# A helical minibinder against a bacterial Imm33-like domain

Target, a bacterial Imm33-like domain-containing protein: MNDWDSHVEKQKEICNDYDSLWKPINKDFKVGVSTDLNSDPLNGLRHNSEDGTTGWFIWSGEYEEREDFFKPLCAEHLLRIKPEVIKYLGLDIGFRFLIGKDNYQDVWFDKNVSEI

Starting minibinder, 81 residues: SPSRKALVIFRMMAAIVDLREEIAAKVGGEENFSEEDKAILAKLERILAEAIKSDDPEELERLFEEMKRLVKEHQEKLAAQ

Folding the sequences together gives this model.
Amino acid sequence: MNDWDSHVEKQKEICNDYDSLWKPINKDFKVGVSTDLNSDPLNGLRHNSEDGTTGWFIWSGEYEEREDFFKPLCAEHLLRIKPEVIKYLGLDIGFRFLIGKDNYQDVWFDKNVSEI
Amino acid sequence: SPSRKALVIFRMMAAIVDLREEIAAKVGGEENFSEEDKAILAKLERILAEAIKSDDPEELERLFEEMKRLVKEHQEKLAAQ
């Protein structure tokens, strides 16, 4: 099943595997994404959020230090753009992920992310 | 990791996008925006532009709070339609 809810169920496994509380996002709220998500590796991190945003920032390839590097995207649109990241989006504030080639994944907590 | 300024800028951009979408849903598309709708969106874009130029954290927070207030006021007007 390729709807939002099927990806959300996978979040519980990821959260259990990495000792995170399961903190699902509202699919109608905004994630920050780089220009495209077609390069390797894919990175994500979750900051504190306000209404209308999820706290997630996701990019592929090289990170650029421009204030407008991340553009808002309705989280549900990830179903069509990059569905494989949705399973990580239940990780608690402060968590980061890196996804590379050959099913490489790394998930970790970064205190600096949680404090902003 | 986004800087504190980049986080504020992103939240401001998201707030503008959210309001634009909410207006469009209420009136049936951007072609139906009132002059007041267009004026508030233009004002929010000017606040965003001011924030992008600022290096003062207190000014950034003040600009974002002003933006949130304006968004809430307009949402209340839309709900009354």

The site was a patch of target strands, including F57, P72 and the charged K30, bordered by loops bearing H47, E50, E67 and F70. The binder laid its first helix and N-terminal loop across this surface. All structures and binding outcomes described here were computed predictions, and none was measured in an assay.

Each variant was made from the parent sequence, meaning the best design up to that point. Mutations always refer to the binder.

## The first helix and target K30

The first variant combined L7I and D18N. Binder L7 had rested against target H47 and F57, while D18 had formed a salt bridge with target K30. The predicted interaction with the target benefited, and both mutations were carried forward.

I7 kept the same partners, and N18 hydrogen-bonded to target K30 and the backbone of G52. Elsewhere, binder S3 gained a hydrogen bond to target E65. An amide can donate hydrogen bonds as well as accept them, which may have suited position 18, but neither mutation was tested alone.

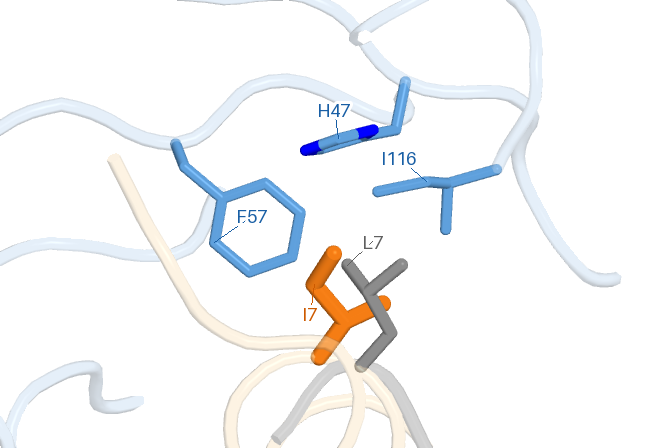
L7I beside target H47, F57 and I116, with the old side chain in gray, the new one in orange and target residues in blue. These views use one predicted model apiece and draw its polar contacts as dashes; the text counts only contacts that most of the models share.

E21F replaced a glutamate that had made a salt bridge with target K30. With this mutation, binding was predicted to weaken sharply, and the parent sequence was retained. F21 only grazed the lysine. The ring apparently offered too little packing to repay the loss of a complementary charge.

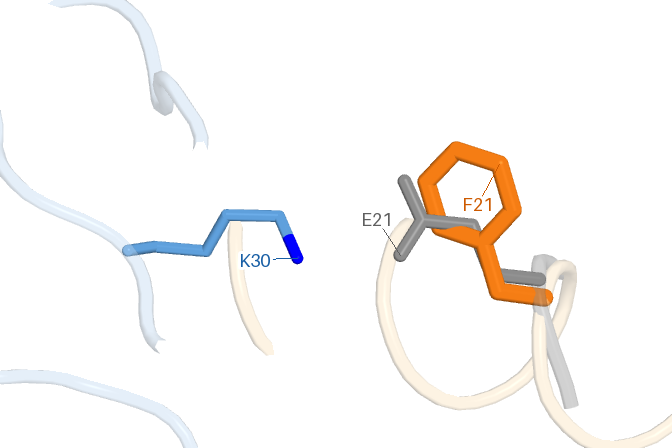
E21F beside target K30.

I9R and V17M were introduced together. Binder I9 had lain against target E67, and V17 had been at the edge of contact with target K30 and P72. The variant was expected to bind about as well as the parent sequence and was not adopted. R9 still lay against E67, without forming a salt bridge, while the longer M17 reached both of its neighbors. The added contact brought no evident net gain.

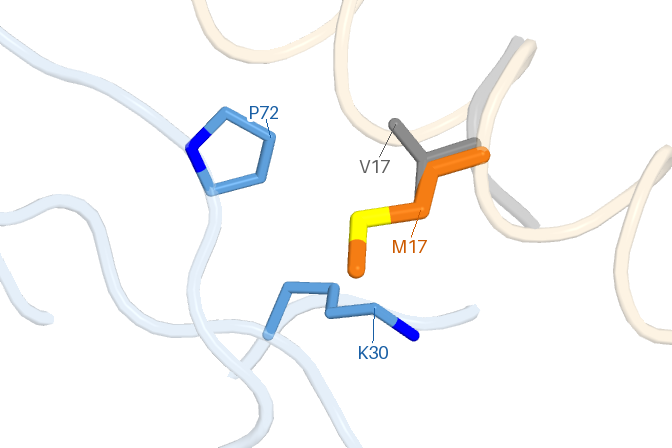
V17M with target K30 and P72.

The next variant paired A14W with E21W. Both original residues had engaged target K30, the alanine through packing and the glutamate through charge. The modelled interaction suffered severely, and the pair was discarded. The binder could not be placed reliably on the target, so no new contacts could be assigned. Crowding at position 14 and loss of the salt bridge were both plausible causes.

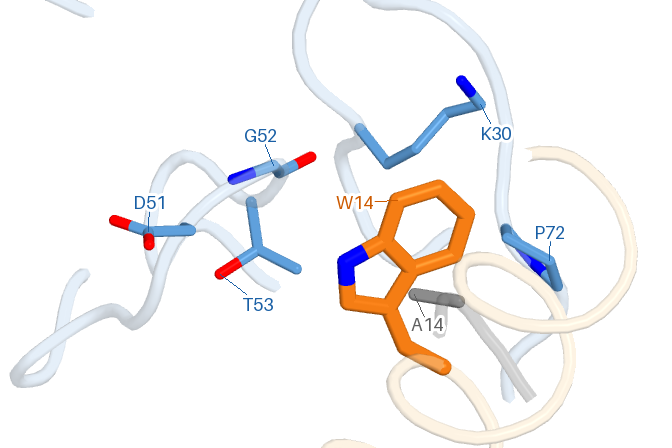
A14W with target K30, D51, G52, T53 and P72.

## The target loop around E50 and G52

F64L changed a residue of the binder's third helix that had leaned on target E50. With leucine in place, predicted binding persisted essentially unchanged, and the parent sequence was kept. L64 made no consistent target contact, and packing also lapsed between binder P2 and target W59, and between binder F10 and target F70. The ring at position 64 therefore seemed to contribute little.

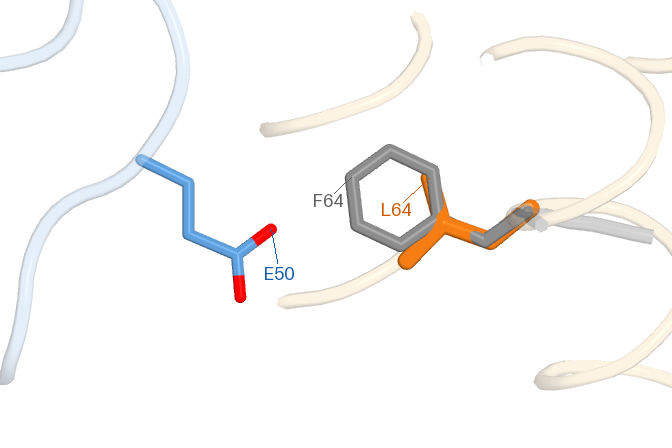
F64L near target E50.

F64L was then combined with N18E. In the parent sequence, F64 had touched target E50, and N18 had hydrogen-bonded to target K30 and G52. This variant was predicted to bind less tightly and was set aside. E18 lost both hydrogen bonds and merely brushed G52, while L64 hardly reached E50. Since F64L alone had been neutral, N18E was the likelier cause: glutamate is longer than asparagine and cannot donate a hydrogen bond through its charged side chain.

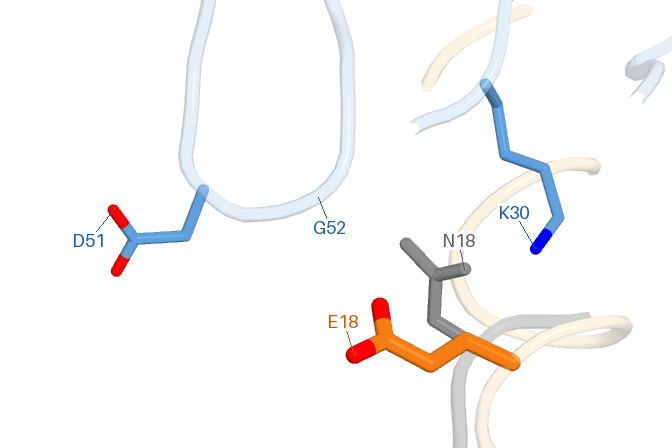
N18E with target K30, D51 and G52.

## The strand surface and target E67

F10V altered a ring that had nestled among target K30, V31, G32, T53, F57, F70, K71 and P72. The computed interaction suffered, so phenylalanine stayed. V10 reached only F57 and F70. Valine was probably too short to cover this largely nonpolar surface, and new contacts from binder S1 to target R96 and from binder R4 to target I116 did not compensate.

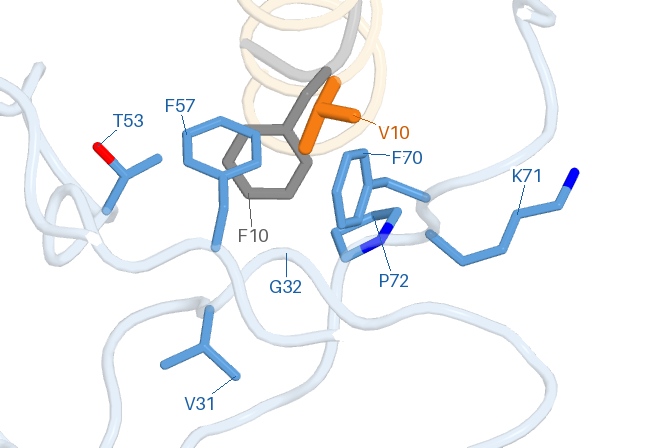
F10V among target V31, G32, T53, F57, F70, K71 and P72.

I52V trimmed a side chain in the binder's second helix that had touched target E67. With the mutation applied, binding was expected to remain much the same, and it was not carried forward. V52 still met E67, suggesting that the extra carbon of isoleucine was dispensable.

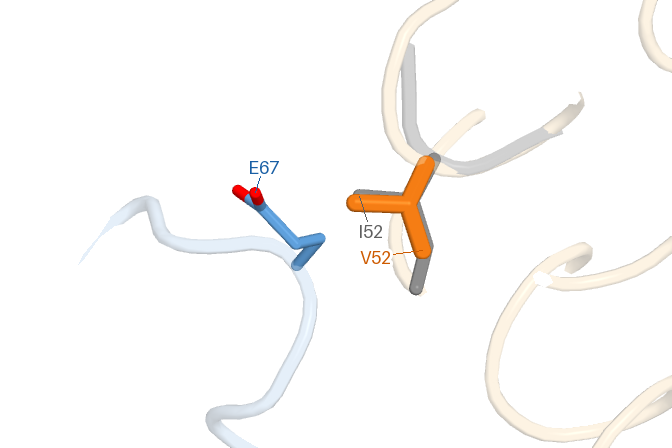
I52V beside target E67.

I52Y exchanged the same isoleucine, with its contact to target E67, for an aromatic residue. The variant was predicted to bind about as tightly as the parent sequence, which was retained. Y52 touched target D68 as well as E67, while binder S3 lost its hydrogen bond to target E65. Position 52 appeared to accept both smaller and larger side chains.

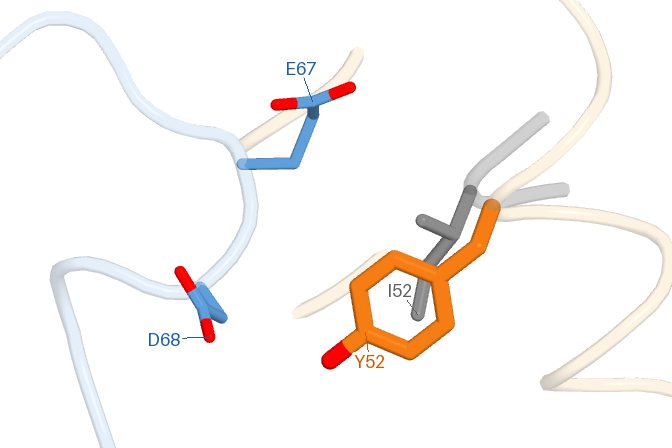
I52Y beside target E67 and D68.

## The N-terminus and the surface around target K30

S1T was combined with E21L. Binder S1 had only skimmed target L45, Y63 and R96, whereas E21 had paired with target K30. The predicted interaction suffered, and neither mutation was kept. T1 formed a hydrogen bond to R96, but L21 scarcely reached K30. The missing salt bridge was the probable cause, in keeping with E21F, although the effect of S1T was not isolated.

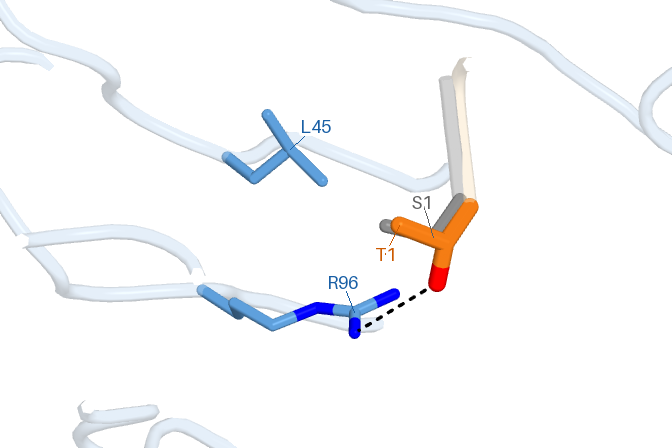
S1T with target L45 and R96.

A14I and F64V placed branched side chains where A14 had contacted target K30 and F64 had contacted target E50. With both applied, modelled binding weakened greatly, and the variant was dropped. No trustworthy arrangement of the complex emerged, leaving no contacts to explain the result. Excess bulk at position 14 was again a possibility, and β-branched residues are also less favorable in helices than alanine.

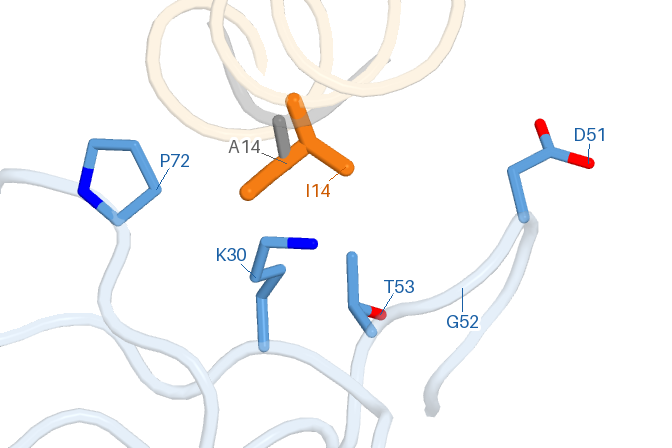
A14I with target K30, D51, G52, T53 and P72.

F10W enlarged the ring that had spanned the target surface from V31 and G32 to F57, F70 and P72. The variant was predicted to bind more tightly than the parent sequence and took its place.

W10 preserved all of the phenylalanine's packing partners and added a hydrogen bond to the backbone of target K71. The indole probably suited the site because it combines a broad aromatic face with an NH donor. Hydrogen bonds also appeared from binder S1 to target R96, from the binder S3 backbone to target E65, and from binder R11 to the target I116 backbone. Binder P2 drew away from target L45, as did binder A14 from target K30.

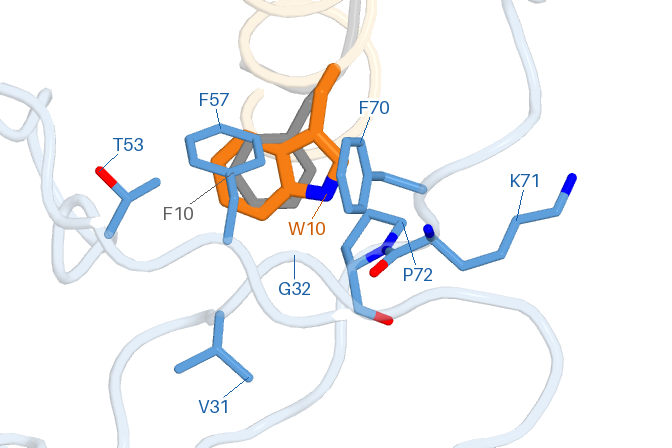
F10W among target V31, G32, T53, F57, F70, K71 and P72.

On this new parent sequence, E21V and F64P changed the binder's partners for target K30 and E50, respectively. The computed interaction suffered heavily, and the pair was rejected. Neither new residue held a lasting target contact, and target E67 lost its salt bridge with binder K5 and its packing with binder I9. Removal of the charge at position 21 and distortion of the third helix by proline could each have contributed.

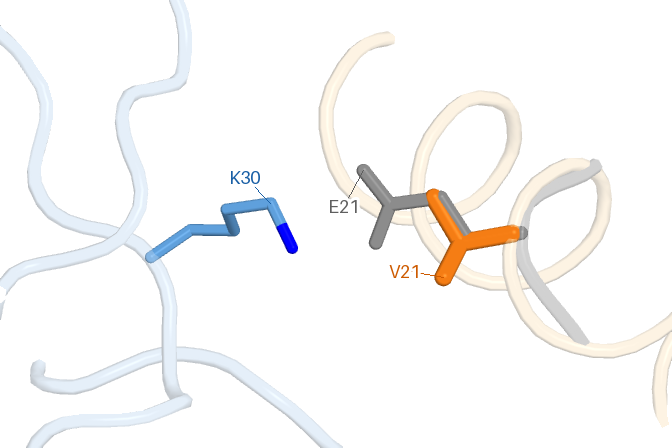
E21V near target K30.

## The N-terminal segment and the charged rim

P2I and I7K came together. Binder P2 had sat against target W59, Y63 and F70, and I7 against target H47 and F57. With these mutations, binding was expected to weaken markedly, and the parent sequence stood. I2 contacted target L45, F57, Y63 and F70, K7 kept only H47, and the hydrogen bonds of binder S1 and S3 disappeared. Proline may have held the loop in shape, and lysine may have been poorly suited to the nonpolar F57, but the two effects could not be separated.

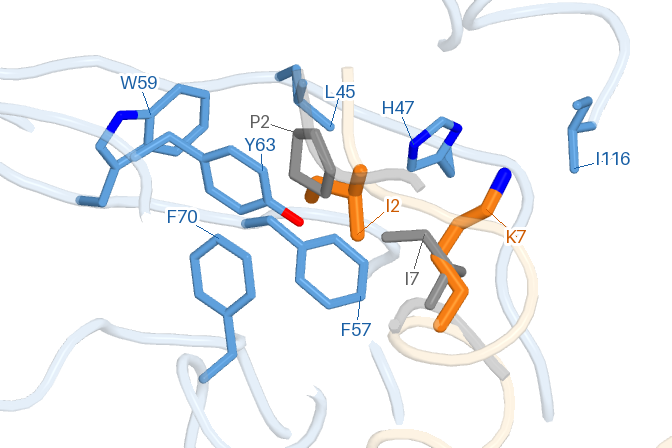
P2I and I7K with target L45, H47, F57, W59, Y63, F70 and I116.

E21W was next made alone, replacing the salt-bridge partner of target K30. The variant was predicted to bind far less tightly than the parent sequence and was not kept. W21 found no stable contact, and binder R11 lost its hydrogen bond to target I116. Every variant with a hydrophobic residue at position 21 had fared worse, which suggested that the negative charge mattered more than added surface.

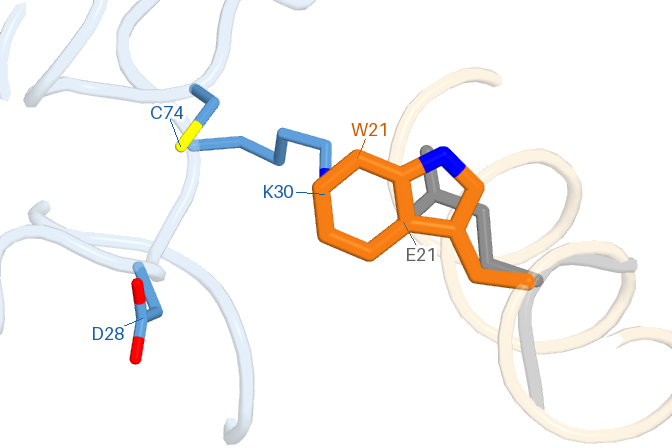
E21W with target D28, K30 and C74.

S3N changed a serine that had hydrogen-bonded to target E65 through both its backbone and its hydroxyl. The modelled interaction suffered, and serine was retained. N3 made only glancing contact with target Y63 and E65. Although also polar, asparagine presumably could not reproduce the compact geometry that let both groups meet the same carboxylate.

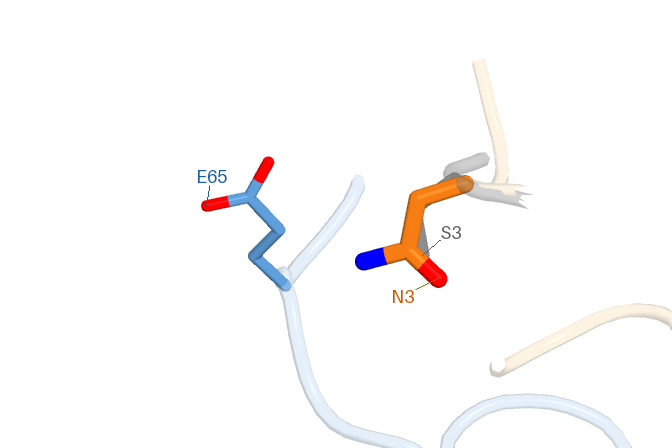
S3N beside target E65.

## The middle of the first helix and target T53

A14Q lengthened a side chain whose methyl group now rested on target P72. With glutamine there, predicted binding weakened greatly, so alanine stayed. Q14 lay against target T53 instead. Despite some new packing elsewhere, binder W10 lost its hydrogen bond to target K71, and the K5 salt bridge and I9 packing from the binder to target E67 were also lost. The larger residue probably shifted the helix, an interpretation consistent with the variants containing A14W and A14I.

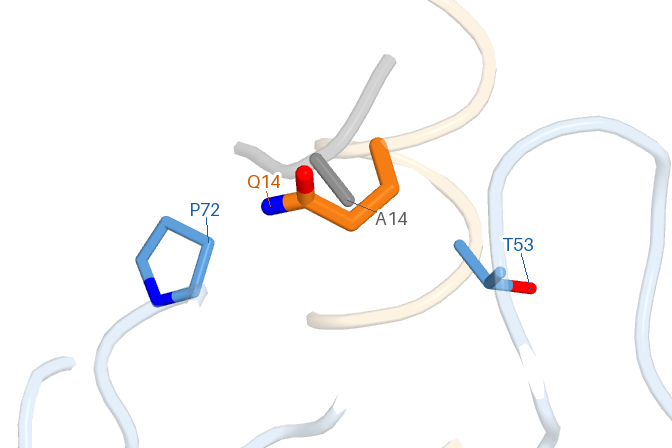
A14Q with target T53 and P72.

R11F replaced an arginine that had hydrogen-bonded to the backbones of target N48 and I116 and lain along target E50. The variant was expected to bind more tightly than the parent sequence and was adopted. F11 gave up those hydrogen bonds and settled against target H47, S49, E50 and T53. Target I116 gained a backbone hydrogen bond from binder R4 and packing from binder I7, while binder P2 returned to target L45. A ring may have covered this loop at less cost in flexibility and desolvation than arginine.

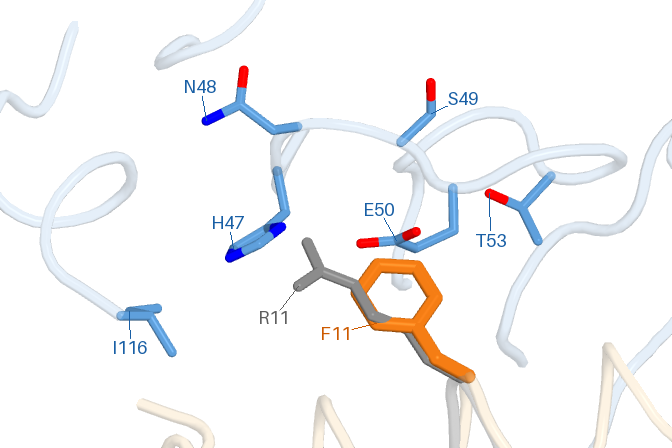
R11F with target H47, N48, S49, E50, T53 and I116.

## The interface as a whole

The best design carried L7I, F10W, R11F and D18N. Its predicted binding was far better than that of the starting design, and its interface was modelled with confidence.

Final sequence: SPSRKAIVIWFMMAAIVNLREEIAAKVGGEENFSEEDKAILAKLERILAEAIKSDDPEELERLFEEMKRLVKEHQEKLAAQ

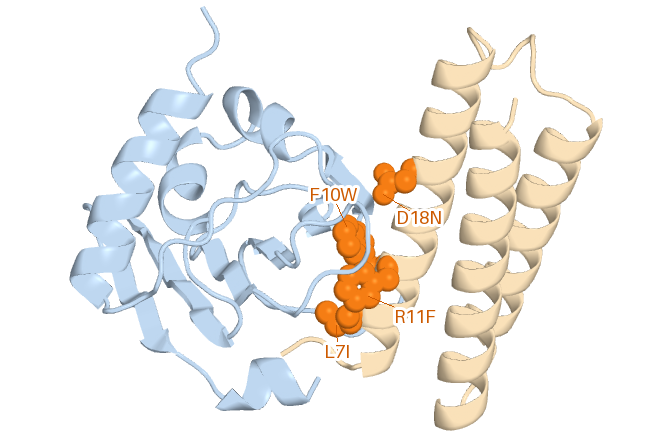
The final complex, with the target in pale blue, the binder in pale orange and side chains that differ from the start as orange spheres.

The predictions favored an aromatic center on the first helix, with tryptophan at position 10 covering the target strands and bonding to the K71 backbone, and phenylalanine at 11 against the target loop from H47 to T53. Beside them, the best design had an aliphatic residue at 7 against target F57, a small alanine at 14 against target P72, and proline at 2 among the target's aromatic side chains. Around this center, the favored polar residues were serine at 3 for target E65, asparagine at 18 for target K30 and G52, and glutamate at 21 for the charge of K30.

The predictions disfavored bulk at position 14, hydrophobic residues at 21, a small side chain at 10 and longer polar residues at 3 and probably 18, as well as the combination of P2I and I7K. Positions outside the first helix and its leading loop appeared more forgiving: 52 tolerated valine or tyrosine, and 64 tolerated leucine.